An arginine on a helix of the target, a MADF domain-containing protein from Pleocyemata, faces a row of acidic side chains on a 68-residue minibinder.

Target: MSDTCAVKDKEREVMVDFNNIYRNHVALWKVKSKEYSNRNLRNKGIDELHGKLQELDPHCTQDDVMKKINSLRSSFRRELRKHESSKKSGNSTDDIYTPTLWYFEDMMFICDQELPRESTSNMESVNEEVSCKDLPKTG

Starting binder: SIEDLKRELRFLIYKMADNQDEIREQIEEIESGENRERNKRILERLIEQLETIEALAKAVAELLARLA

That arginine is R77, flanked by R73 and R81, and the acids are D18, E22 and E25 on the binder's first helix. Further back along this helix, F11 and Y14 rest against target M66. The structures here are predictions, and every outcome is inferred from them without measurement.

## Mutant 1

With F11Y, D18K, E22R and E25R, computed binding drops steeply. No reliable pose emerges. The last three swaps put positive charges where acids faced target R73, R77 and R81, so repulsion is a likely cause, though F11Y may contribute.

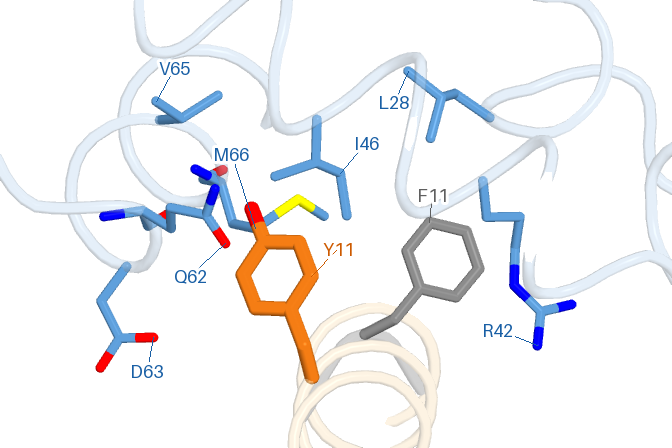
F11Y laid onto the earlier pose near target R42, I46 and M66, with the old side chain gray, the new one orange and target residues blue. Dashes in these pictures mark polar contacts in a single prediction; the description keeps to bonds found in a majority of the models.

## Mutant 2

D18Q and E48R come out far behind in the prediction, which cannot place the binder confidently. Binder E48 had no lasting contact, whereas D18 formed salt bridges with target R73 and R77. Losing that charge is the more obvious suspect.

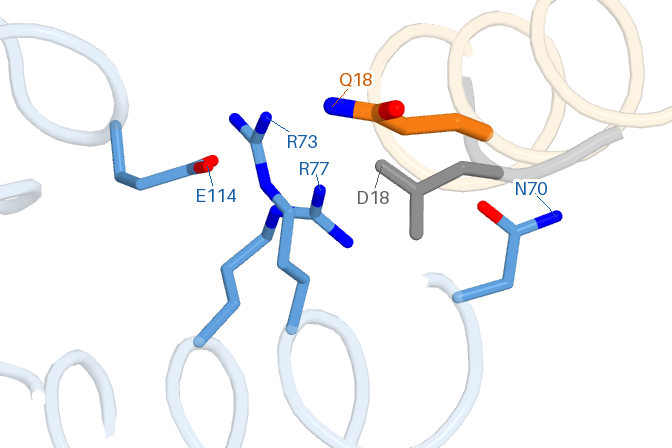
D18Q beside target N70, R73 and R77.

## Mutant 3

F11W, Q26R and Q49M give what is expected to be a stronger binder, and all are kept. The larger ring at 11 trades target Y36 for I46 while retaining R42 and M66, perhaps filling this largely nonpolar patch better. Binder R26 lies against target R81 despite their like charges, and M49 makes no steady contact.

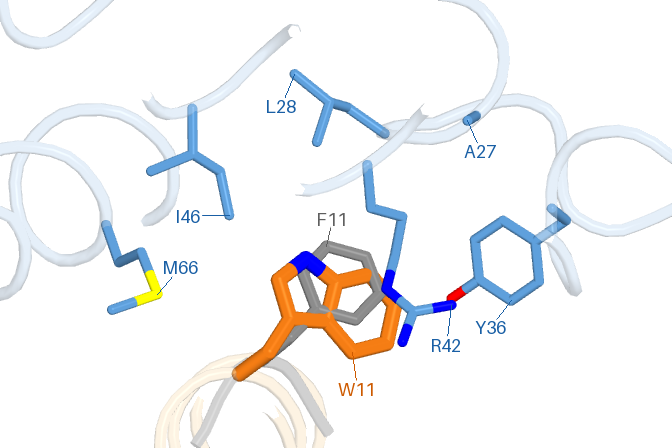
F11W among target Y36, R42, I46 and M66.

## Mutant 4

Adding R7F and E8D makes computed binding go up, and both carry forward. Binder R7 made polar contacts with target N43, D47 and Q62; the phenylalanine instead lies against R42, N43, I46 and M66, extending the patch beside binder W11. D8 pairs with both target R39 and R42, where E8 paired only with R42. Either swap could account for the gain.

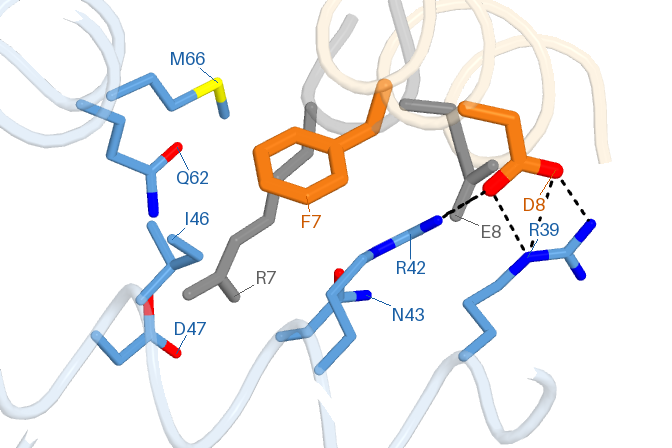
R7F and E8D near target R39, R42, N43 and I46.

## Mutant 5

R10Y, E25Q and L46I leave a much weaker predicted binder. Salt bridges disappear between binder 10 and target D63 and between binder 25 and target R77, although Q25 still hydrogen-bonds to S74. Binder 46 also loses target V126, so the blame cannot be divided.

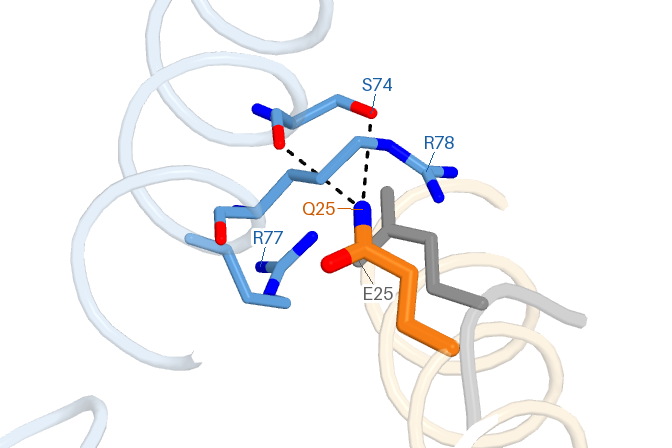
E25Q beside target S74, R77 and R78.

## Mutant 6

The combination of L5R, N19R, L56R and L63Q comes out ahead in the prediction and becomes the best design so far. Binder R19 now reaches target V126, R56 grazes S131 and C132, and positions 5 and 63 stay clear of the target. The pose shifts, bringing binder F7 against target Q62. These modest changes explain the gain only loosely.

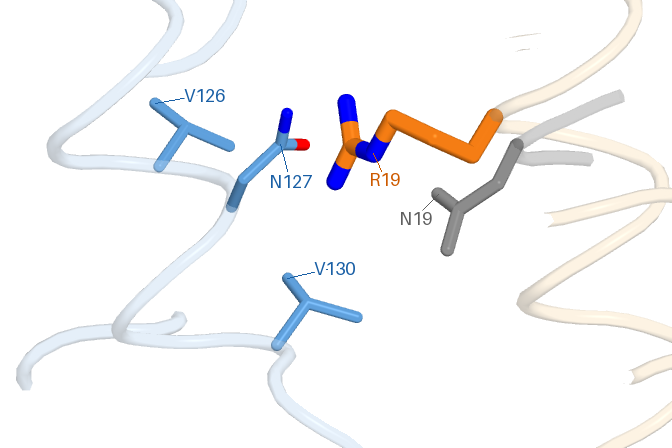
N19R near target V126, N127 and V130.

## Mutant 7

Computed binding goes down with R10Y, D18F, E25D and R45K. Binder F18 still covers target N70 and R73 but cannot form salt bridges, and Y10 gives up target D63. The shorter D25 loses target S74 and R81, and K45 loses E124. New nonpolar contacts with target V130 apparently fail to compensate.

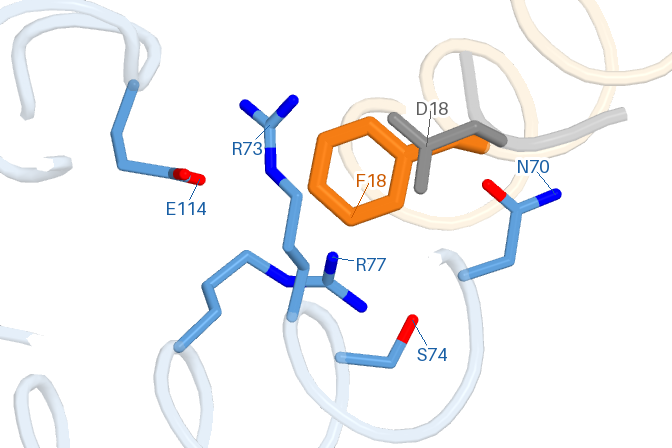
D18F against target N70, R73 and S74.

## Mutant 8

F7M, R10Y and D18E put the design far behind in the prediction. Binder M7 leaves target R42, N43 and I46, and Y10 again cannot pair with D63. E18 keeps its charge and its bridge to target R73 but misses R77, suggesting that length matters here too.

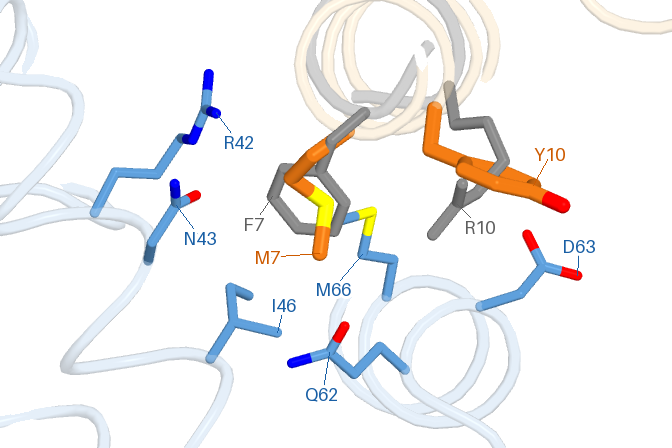
F7M and R10Y near target I46, Q62, D63 and M66.

## Mutant 9

W11I, Y14F, E22W and R56V leave computed binding about level, and none is adopted. Binder I11 retains target R42, I46 and M66, while F14 keeps the backbone hydrogen bond to N70. W22 exchanges a salt bridge with target R81 for contacts with P116 and S119. Gains and losses may cancel.

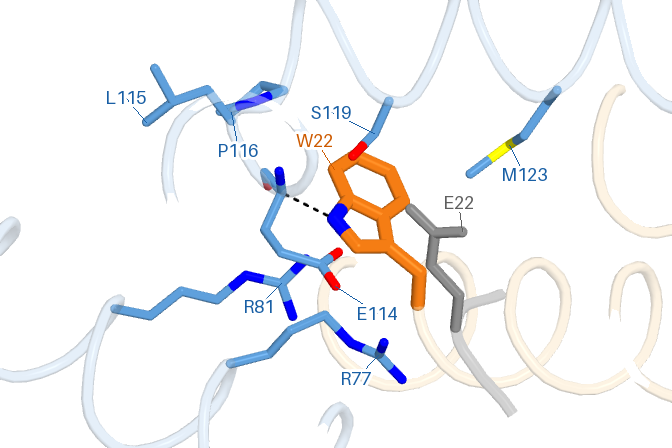
E22W near target R77, P116 and S119.

## Mutant 10

With D8E, K15T, R19M and E29Q, the design is expected to be a far weaker binder. It adopts a different pose, although binder E8 still pairs with target R39 and R42. T15 loses the hydrogen bond to target Y36 and M19 loses V126, contacts that may have helped orient the helix.

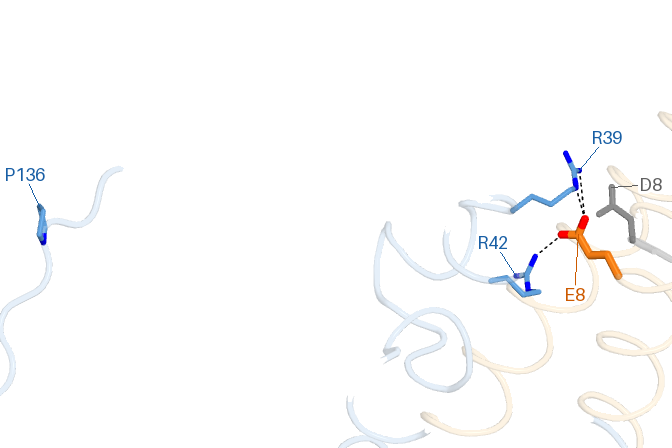
D8E beside target R39 and R42.

## Mutant 11

A17R, E22R and E25Y lower computed binding. Binder R22 finds target E114 and E129 but sits near the like charges of R73 and R77. Y25 lies against target R77 and R81 without the former salt bridges, and R17 adds little. Removing both acids together may be too costly.

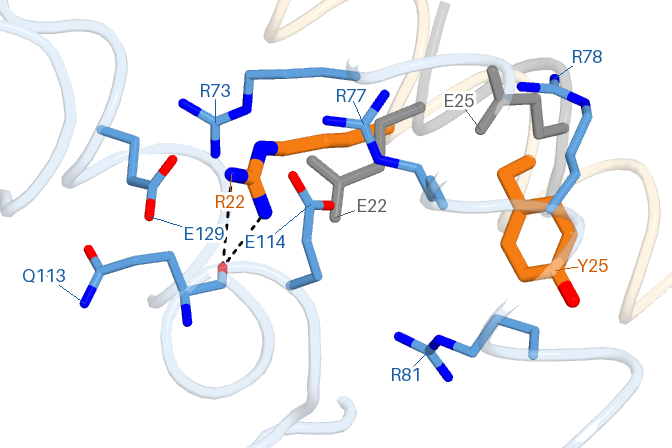
E22R and E25Y near target R73, R77, R81, E114 and E129.

## Mutant 12

The prediction puts D4N, R19W, R26N and E28Y far behind. Despite its bulk, binder W19 does not keep the contact with target V126, and Y28 loses the salt bridge to R78. A new hydrogen bond from binder N26 to target R81 is evidently not enough.

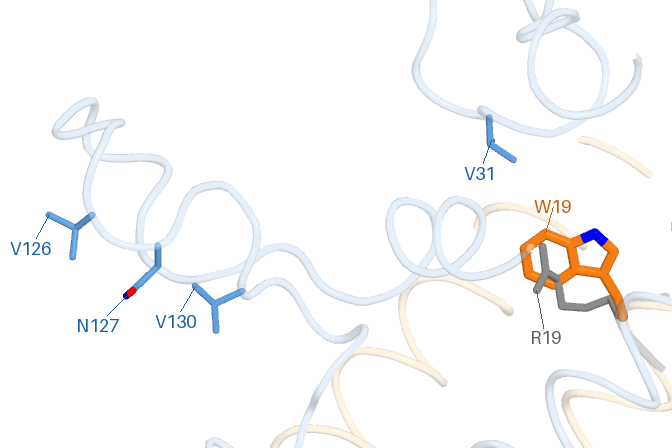
R19W near target V126, N127 and V130.

## Mutant 13

Y14F, E25Y, M49E and R56K yield a weaker predicted binder. F14 stays on target M66, but Y25 forfeits polar contacts with S74, R77 and R81, and E49 leaves M123. As the pose shifts, binder W11 also loses target I46, so the cost may be spread widely.

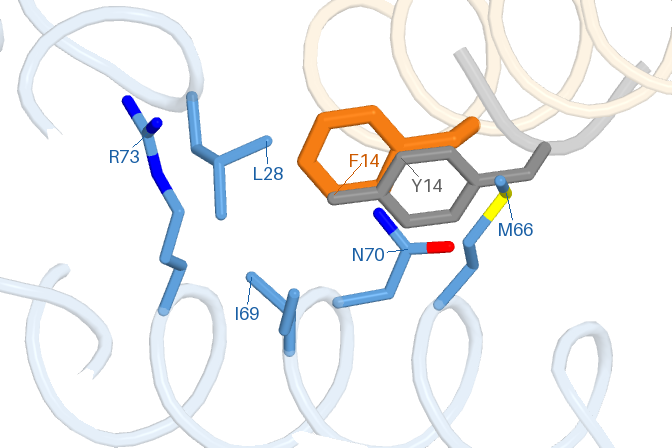
Y14F beside target M66, I69 and N70.

## Mutant 14

Computed binding hardly moves with D4S, E22K, E25L and R45T, which are not kept. Binder L25 lies along target R77, R78 and R81, K22 reaches E114 and E129, and S4 hydrogen-bonds to R39. Removing both acids is therefore tolerable in this setting, perhaps because new packing offsets the lost salt bridges.

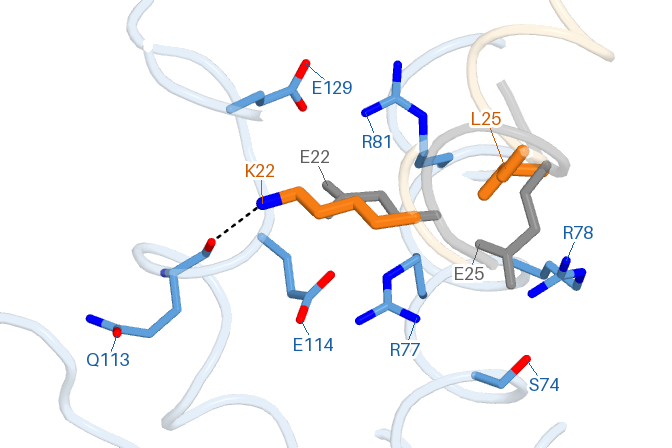
E22K and E25L near target R77, R78, R81 and E114.

## Mutant 15

Y14F and E29D come out behind in the prediction. Binder F14 keeps target M66 and N70, and D29 even gains a salt bridge with R81. Binder F7 does lose target Q62, but the contacts offer no clear explanation.

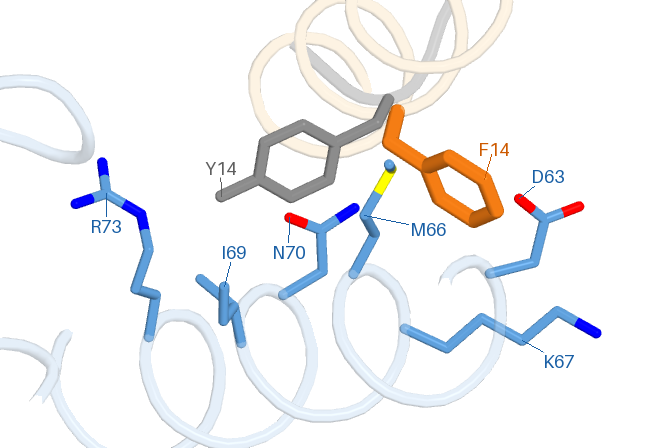
Y14F near target D63, M66, K67 and N70.

## Mutant 16

Under Y14F, D18S and E28G, computed binding falls sharply. The small, neutral S18 only brushes target N70 and R77, consistent with a need for aspartate there. Binder G28 loses target R78, and glycine may also loosen the helix.

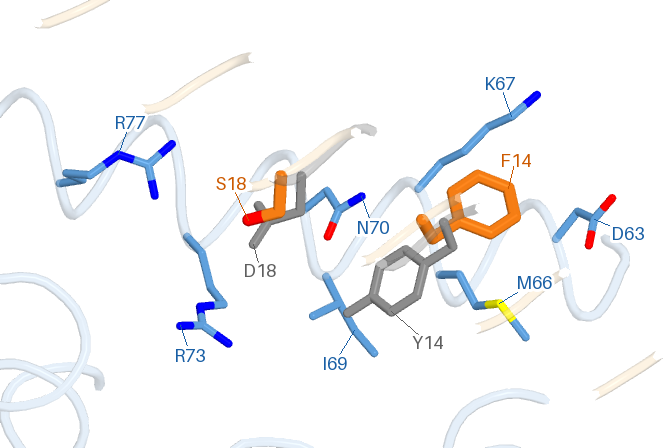
Y14F and D18S near target M66, N70, R73 and R77.

## Mutant 17

R10V, E29K and L46M are expected to weaken binding greatly, and no dependable pose is found. Valine cannot replace binder R10's salt bridge to target D63, and K29 puts a positive charge where E29 lay near target R81. Either could contribute.

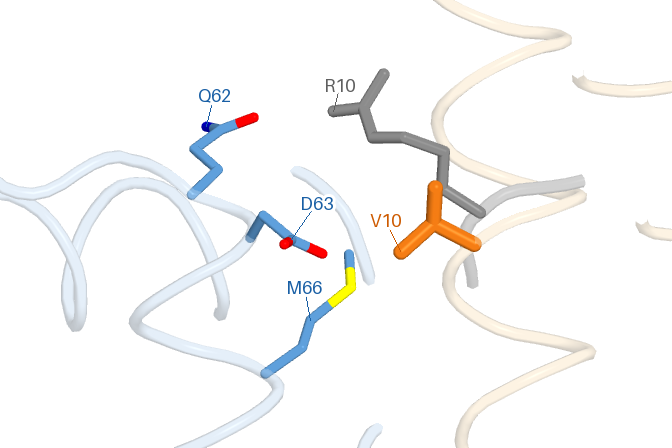
R10V near target Q62, D63 and M66.

## What the target wants

The best design overall is mutant 6, carrying L5R, R7F, E8D, F11W, N19R, Q26R, Q49M, L56R and L63Q. It has a confidently modelled interface and is predicted to bind far better than the start.

Final binder: SIEDRKFDLRWLIYKMADRQDEIRERIEEIESGENRERNKRILERLIEMLETIEARAKAVAEQLARLA

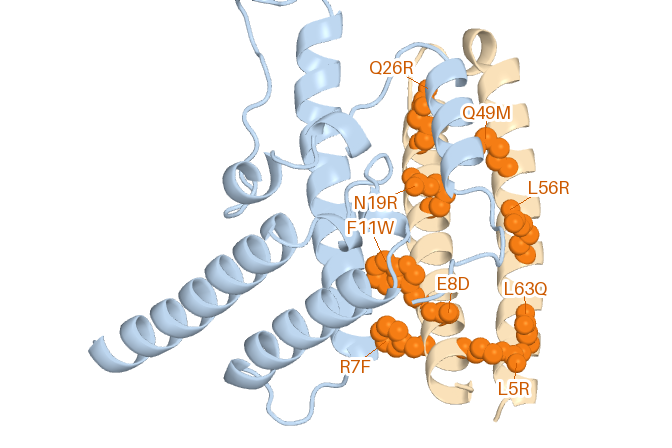
The final complex, with the target pale blue, the binder pale orange and side chains that differ from the start as orange spheres.

The predictions favor a first helix with hydrophobic side chains at 7, 11 and 14, covering the surface around target I46 and M66. Phenylalanine, tryptophan and tyrosine serve here, although one mutant with I11 and F14 holds level.

Around this patch they favor matched charges: binder D8 against target R39 and R42, R10 against D63, and D18 against R73 and R77. Every mutant that replaces R10 or D18 falls behind, though always alongside other swaps. Binder E22, E25 and E28 suit the target's arginines, but 22 and 25 can accept some alternatives that pack well. Long side chains at binder 15, 19 and 49 add contacts with target Y36, V126 and M123.

The changes to avoid, on these predictions, are removing the charge at binder 10, neutralizing or lengthening D18, and turning the whole acidic row positive opposite the target's arginines.